Researcher: The target is a DUF2147 domain-containing protein from Rhodoferax.

Target sequence: MRPLNAVFLIALLAMSTTASAQNDAPTSSPASCPSPSQITPLHLYGLWRAEFEGQAQGATVLFERHPELSGSVSGGVNRNGAKALVAGDVDNGEFTLEESSDGQRITATWLGKVVENSCGKEIRGTWHKDSTQTSYPFVLRKVPGWQ

Starting minibinder: NEKIAELVEEILELLERLDKSKAISSKSDFFFLERAAAVAKRFAERGKSSAALEIARFAAEILKRYGDQKNEDIEKLYELFKEVLELIEEAEQ

Predicted starting complex, target first:
Amino acid sequence: MRPLNAVFLIALLAMSTTASAQNDAPTSSPASCPSPSQITPLHLYGLWRAEFEGQAQGATVLFERHPELSGSVSGGVNRNGAKALVAGDVDNGEFTLEESSDGQRITATWLGKVVENSCGKEIRGTWHKDSTQTSYPFVLRKVPGWQ
Amino acid sequence: NEKIAELVEEILELLERLDKSKAISSKSDFFFLERAAAVAKRFAERGKSSAALEIARFAAEILKRYGDQKNEDIEKLYELFKEVLELIEEAEQ
């Protein structure tokens, strides 16, 4: 059995509450701004907001350390309560994420690039729904560490 | 490598059969294996990604954990991912 699915679901529920608990006082300089080629999964961990061109409904995305592969991320997407699992990679600024609404079969794919000069906090690309061959441009923006 | 594309087609056929038979009981293991096939397919089409190597290696390790079932489709899938891994290693040289 894989308890990691339960951890993923719990993390998504925690993101739906008002969290004043993130923060932190920075212990290091916040001026570090990695280029797209310097982005690793460590830079991706945390809460992101996704917006899709032509759609009023966006999504909240949470990335966590992949339980088996330090070079990957895992996590979830929440569209107003509808939850899906994700796992993906970043490689030389190129972002790939597979999405599964049932936790087993891939239902959508995100293909994007880390935006230059965003310090790793903005990713843009195309979301593809496998069953319908439908696609929408997306923007992912990392939610600041407080608020 | 066009050989990787042929292997991926066989992998996808085996995954459809294993989904129907429920031989891989963990949903997350199955999701990872489907993802590994998708990454290998993209590698065959575009020729890039150090992630492809790591993912193919771990896919083989997942399948090894099911080895005591003596399932011929799982054993064939393991060998196909091992071949994909070797071909990616050769292409990365």

Modeller: All structures and effects on binding here are computed predictions, not measurements.

Researcher: The first mutant changes binder arginine 42 to asparagine, in helix 2. What happens?

Modeller: Arg42 touches target Thr96 and forms a salt bridge with Glu98. The mutant underperforms the start in silico by a wide margin. It cannot be placed reliably on the target, so blaming the lost charge pair is only an inference.

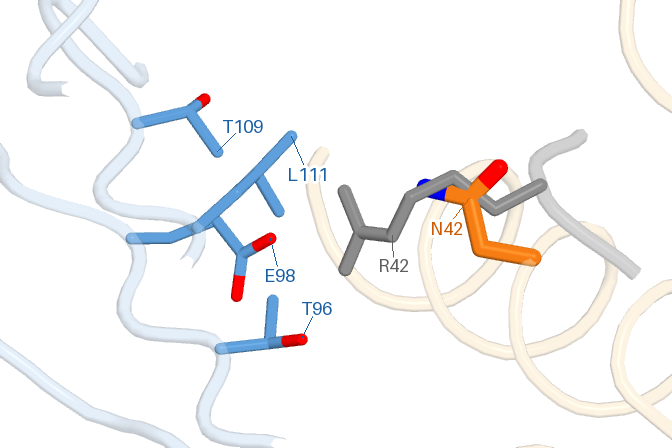
Arginine 42 (gray) to asparagine (orange), overlaid on the earlier pose, with target Thr96 and Glu98 in blue. Only one of the repeated predictions is pictured each time, with dashes for its possible hydrogen bonds; some don't hold up in repeat predictions, and the text doesn't count them.

Researcher: What about alanine 38 to arginine, on the same helix?

Modeller: Ala38 only grazes target Glu98 and Ile106. This mutant outperforms the start in silico and becomes the current lead. Arg38 lies against both residues and forms a salt bridge with target Asp130. Its length probably fills a gap while bringing positive charge to an acidic patch.

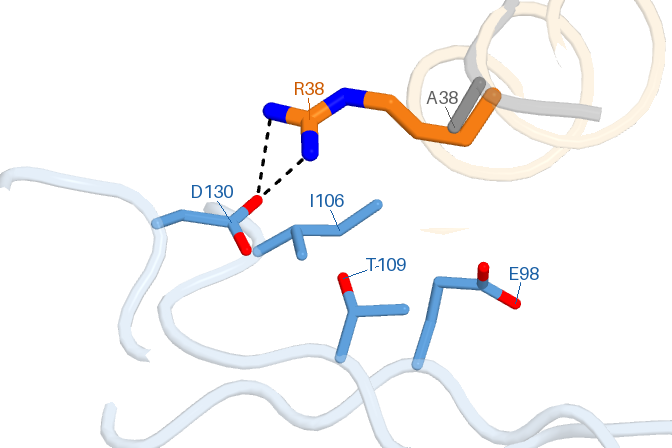
Alanine 38 to arginine, with target Glu98, Ile106 and Asp130.

Researcher: Keeping that, what does arginine 35 to tyrosine do?

Modeller: Arg35, also in helix 2, touches target Ala87, hydrogen-bonds to the Gly88 backbone and pairs with Asp89 and Glu98. In silico the mutant outperforms the current lead, so both replacements carry forward. Tyr35 gives up the salt bridges but keeps the packing and backbone bond, and hydrogen-bonds to target Ser72 and Asp89. A flat ring with a polar tip seems to suit this strand surface.

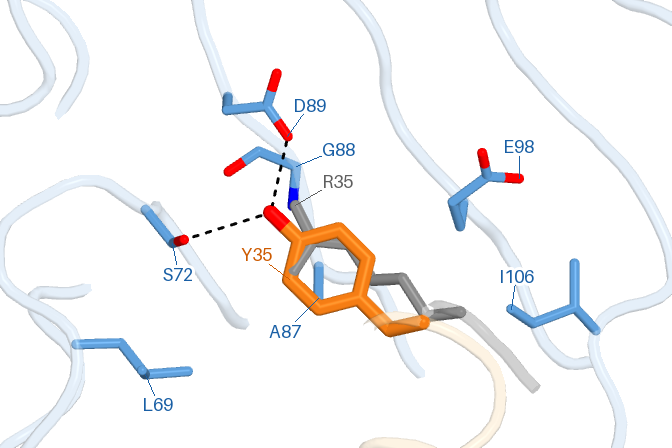
Arginine 35 to tyrosine, with target Ser72, Ala87, Gly88, Asp89 and Glu98.

Researcher: And glutamate 92 to leucine, in helix 4?

Modeller: Glu92 has no lasting contact with the target. The mutant roughly ties in silico and is not kept. Leucine makes no stable contact either, which probably explains the indifference.

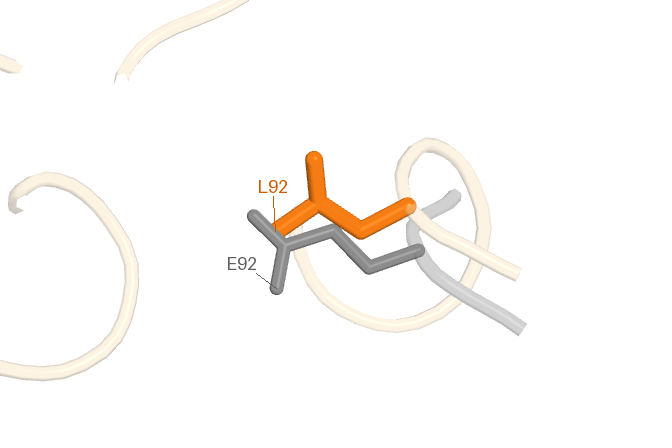
Glutamate 92 to leucine, with no target residue near enough to draw.

Researcher: How does arginine 42 to asparagine fare in the current lead?

Modeller: Here Arg42 pairs with target Asp89 and Glu98 and touches Thr96. The mutant underperforms in silico. Asn42 merely brushes Thr96 and Glu98, and although binder Lys48 picks up target Asp89, a short neutral side chain seems a poor match for these acids.

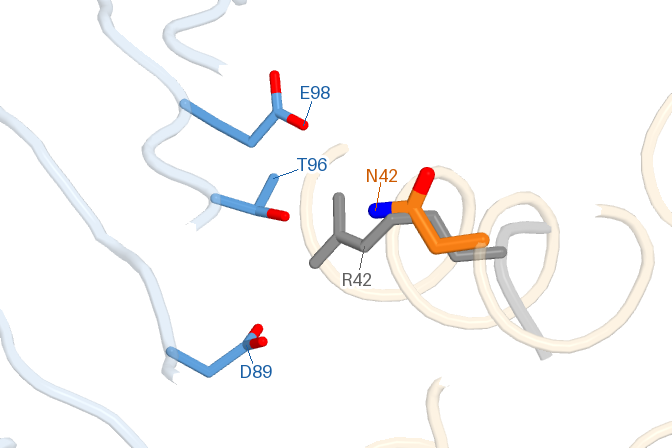
Arginine 42 to asparagine, with target Asp89, Thr96 and Glu98.

Researcher: What follows from glutamate 34 to valine, in helix 2?

Modeller: Glu34 forms a salt bridge with target Arg105, touches Ile106 and hydrogen-bonds to its backbone. The mutant heavily underperforms in silico. Val34 still touches Ile106 but can make neither polar bond, and binder Glu16 and Phe30 also lose Arg105. The carboxylate likely helps hold this target loop.

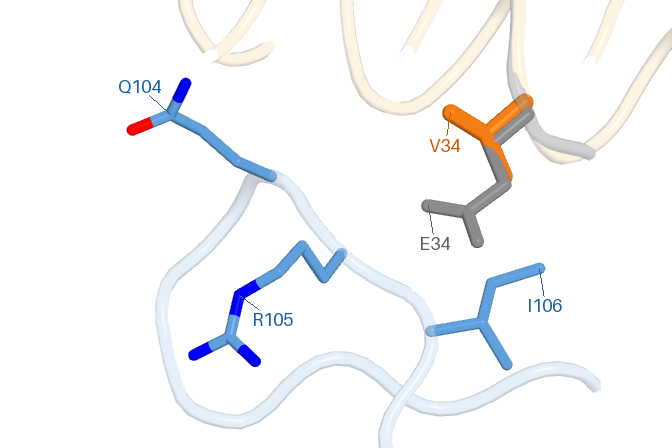
Glutamate 34 to valine, with target Gln104, Arg105 and Ile106.

Researcher: And arginine 38 to glutamine?

Modeller: In the current lead, Arg38 pairs with target Glu98 and Asp130, hydrogen-bonds to Thr109 and rests against Ile106. Glutamine underperforms by a large margin in silico. It retains only a contact with Glu98, suggesting that this site needs arginine's reach, its charge, or both.

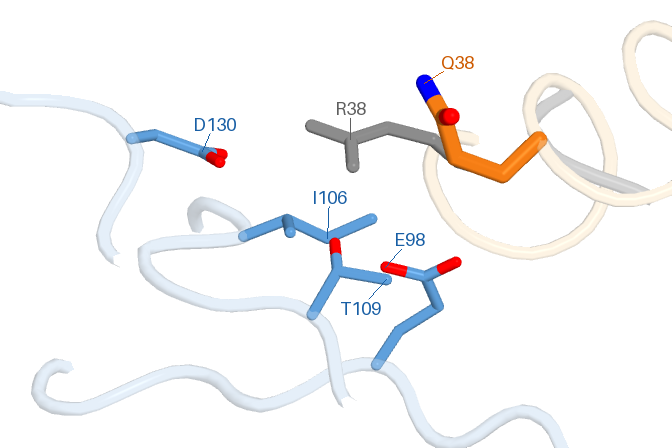
Arginine 38 to glutamine, with target Glu98, Ile106, Thr109 and Asp130.

Researcher: In helix 3, what about phenylalanine 58 to leucine?

Modeller: Phe58 lies against target His66, Glu68 and Leu69. This mutant underperforms in silico. Leu58 keeps the latter two but loses His66, perhaps because it covers less of the loop.

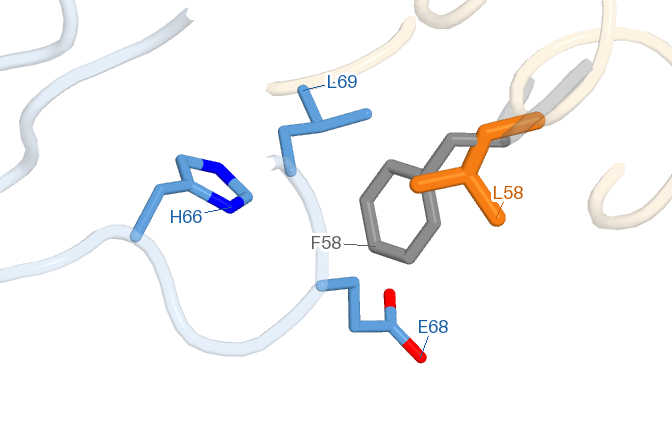
Phenylalanine 58 to leucine, with target His66, Glu68 and Leu69.

Researcher: Back in helix 2, how does phenylalanine 31 to arginine do?

Modeller: Phe31 nestles among target Leu85, Val86, Ala87, Ser100, Gln104 and Ile106, and its backbone hydrogen-bonds to that of Gln104. In silico, the mutant greatly underperforms. Arg31 finds no persistent partner, probably because this largely nonpolar pocket accommodates a charge poorly.

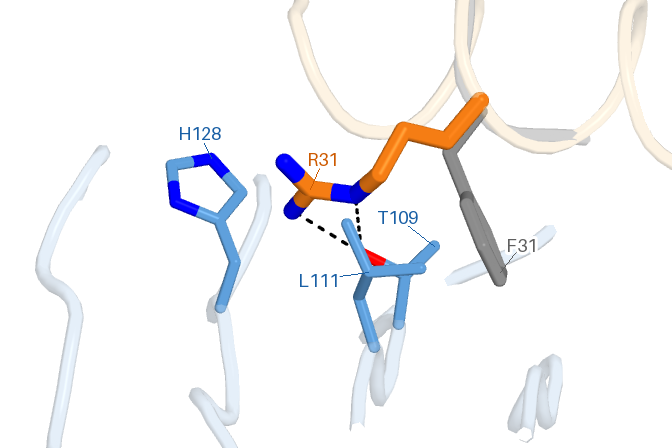
Phenylalanine 31 to arginine, with the old binder overlaid on the new pose and target Thr109, Leu111 and His128 drawn.

Researcher: What about alanine 51 to arginine, in helix 3?

Modeller: Ala51 touches target Asp89. The mutant underperforms in silico, even though Arg51 pairs with Asp89 and hydrogen-bonds to target Ser72 and the Gly71 backbone. Elsewhere, binder Phe31 loses its backbone bond to target Gln104, and binder Asp29 approaches the like-charged target Glu68. The extra bulk may shift the binder enough to outweigh the local gains.

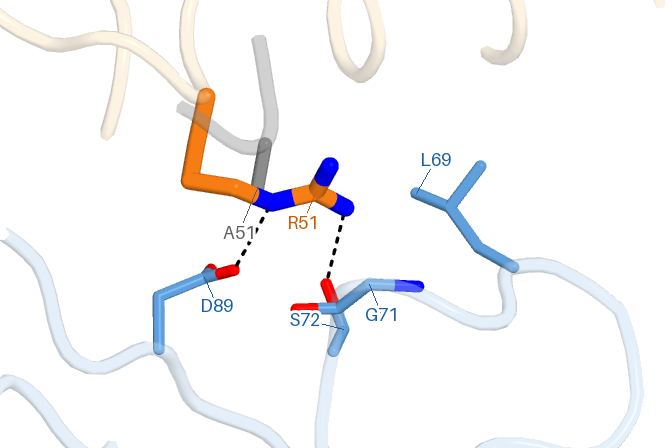
Alanine 51 to arginine, with target Gly71, Ser72 and Asp89.

Researcher: And phenylalanine 31 to serine?

Modeller: This removes the ring from the pocket between target Leu85 and Ile106. The mutant underperforms severely in silico. Ser31 touches only target Gln104 and is presumably too small and polar to fill the space.

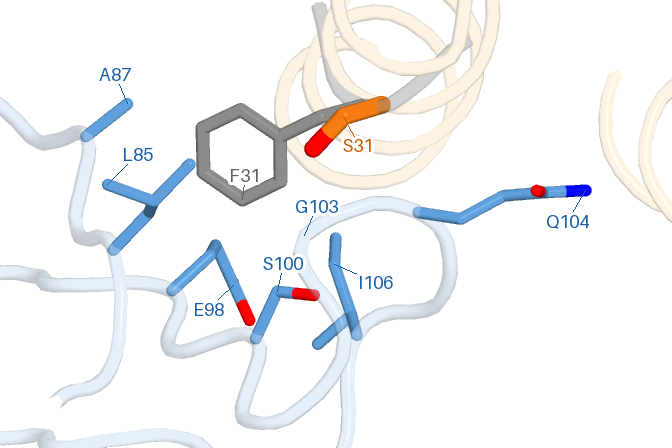
Phenylalanine 31 to serine, with target Leu85, Ala87, Gln104 and Ile106.

Researcher: In helix 1, what does glutamate 16 to aspartate do?

Modeller: Glu16 forms a salt bridge with target Arg105. The mutant is about level in silico, and the current lead stays. Asp16 keeps the bridge, so a shorter acid appears sufficient.

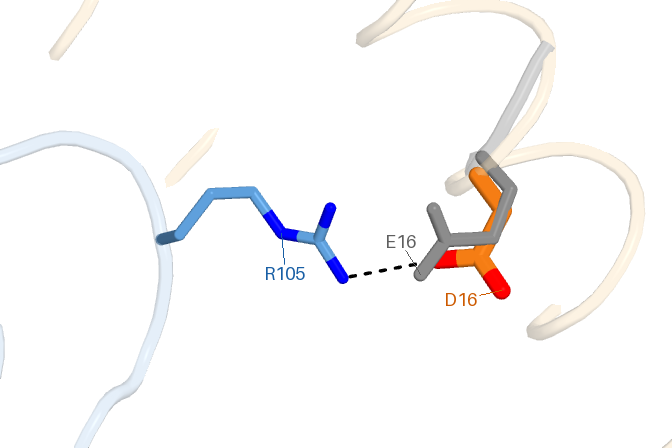
Glutamate 16 to aspartate, with target Arg105.

Researcher: And aspartate 19 to proline, further along that helix?

Modeller: Asp19 hydrogen-bonds to target Gln104 and pairs with Arg105. In silico this mutant underperforms by a long way. Pro19 only skims both residues. It lacks the charge and has no backbone amide hydrogen, so lost bonds and a disturbed helix could each contribute.

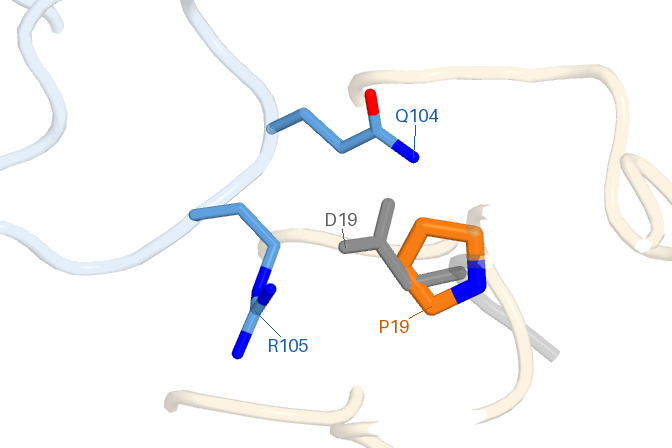
Aspartate 19 to proline, with target Gln104 and Arg105.

Researcher: How about phenylalanine 31 to isoleucine?

Modeller: Phe31 spans from target Gln104 to the strand carrying Leu85, Val86 and Ala87. Isoleucine substantially underperforms in silico. It touches only the target loop from Gly103 to Ile106, losing the strand and the backbone bond. Being hydrophobic is apparently not enough.

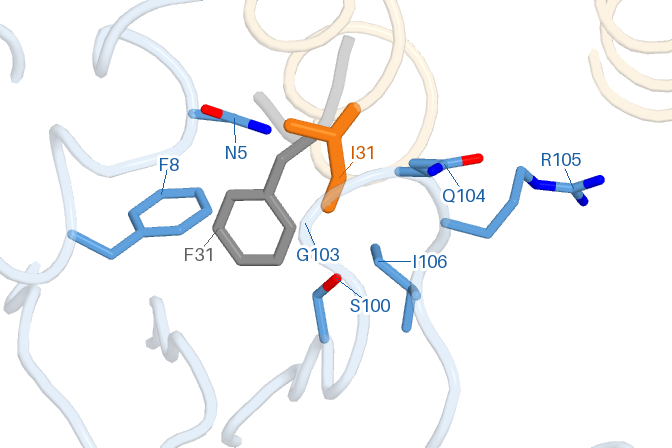
Phenylalanine 31 to isoleucine, with target Gly103, Gln104, Arg105 and Ile106.

Researcher: What happens with tyrosine 35 to methionine?

Modeller: Tyr35 hydrogen-bonds to target Ser72, Asp89 and the Gly88 backbone while covering Ala87 and Glu98. The mutant underperforms sharply in silico. Met35 keeps only the Ala87 and Glu98 contacts. Arginine and tyrosine both offer hydrogen bonds here, and their absence is the likely cost.

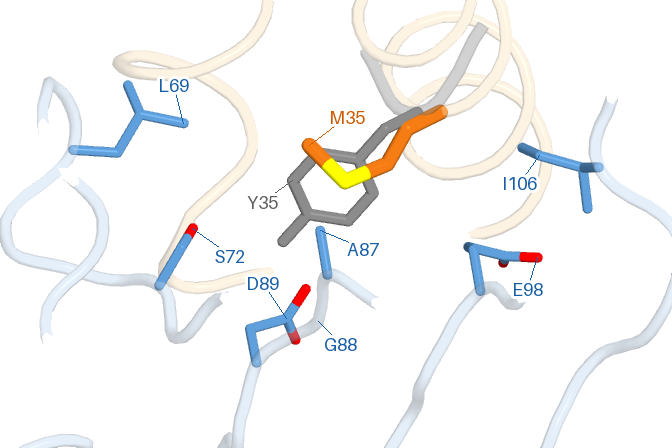
Tyrosine 35 to methionine, with target Ser72, Ala87, Gly88, Asp89 and Glu98.

Researcher: And phenylalanine 31 to leucine?

Modeller: The ring reaches target Leu85, Val86 and Ala87 as well as the Gln104 loop. Leucine underperforms it in silico by a wide margin. Leu31 touches target Ser100 and Gly103 through Ile106 but misses the Leu85 strand, as arginine, serine and isoleucine do. The ring's size and flat shape probably matter.

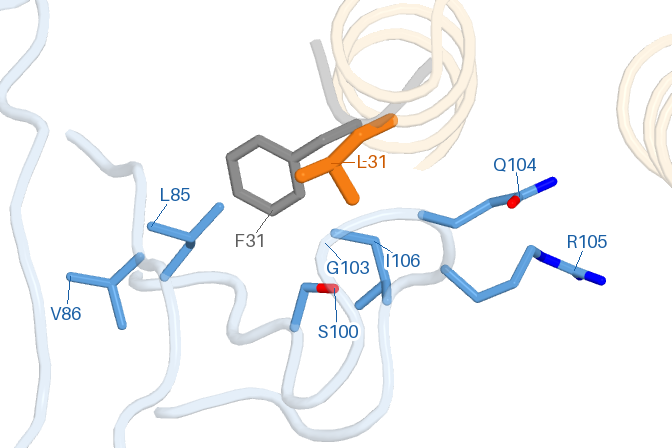
Phenylalanine 31 to leucine, with target Leu85, Val86, Ser100, Gln104 and Ile106.

Researcher: What about phenylalanine 58 to tryptophan?

Modeller: Phe58 covers target His66, Glu68 and Leu69. The mutant greatly underperforms in silico. Like leucine, Trp58 loses His66 and keeps the other two, which suggests that fit matters more than bulk. The contacts do not explain why its penalty is larger.

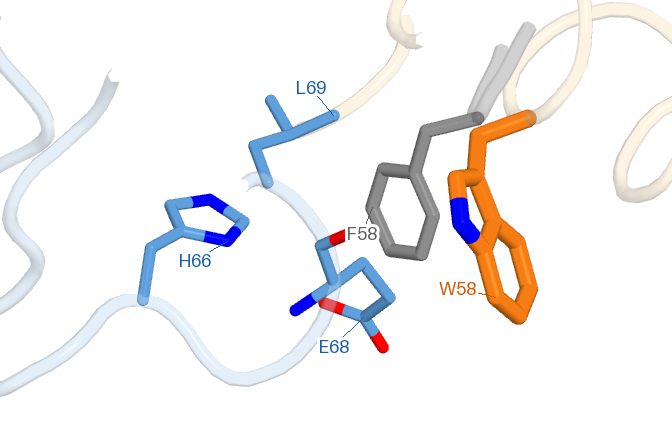
Phenylalanine 58 to tryptophan, with target His66, Glu68 and Leu69.

Researcher: Which design is best overall?

Modeller: The one combining alanine 38 to arginine with arginine 35 to tyrosine. It far outperforms the start in silico, and its interface is predicted with confidence.

Final sequence: NEKIAELVEEILELLERLDKSKAISSKSDFFFLEYAARVAKRFAERGKSSAALEIARFAAEILKRYGDQKNEDIEKLYELFKEVLELIEEAEQ

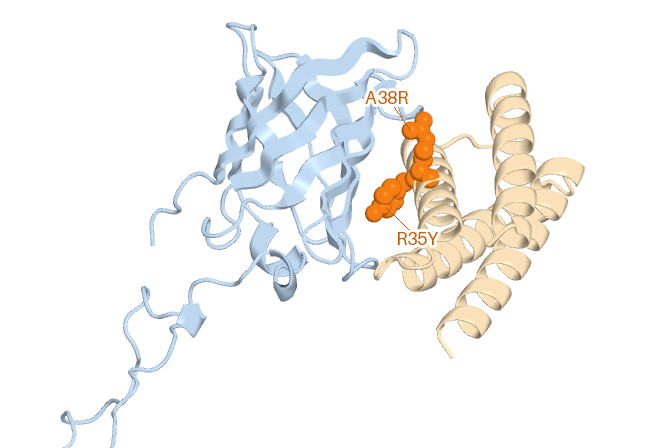
The final complex, with the target pale blue, the binder pale orange, and binder Tyr35 and Arg38 as orange spheres.

Researcher: So what does this target want from a binder?

Modeller: The predictions favor an interface carried mainly by binder helix 2. Phenylalanine at 31 fills the pocket beside target Leu85 and Ile106, and tyrosine at 35 combines packing with hydrogen bonds. Arginines at 38 and 42 meet the acidic patch of target Asp89, Glu98 and Asp130. Acids at binder positions 16, 19 and 34 surround target Arg105, with either aspartate or glutamate serving at 16. On helix 3, the predictions prefer phenylalanine at 58 and the small alanine over arginine at 51.

They argue against removing those charge pairs, swapping either phenylalanine for a different shape, dropping the hydrogen bonds at 35, or putting proline at 19. Extra contacts at one position need not improve predicted binding when others are lost along the way.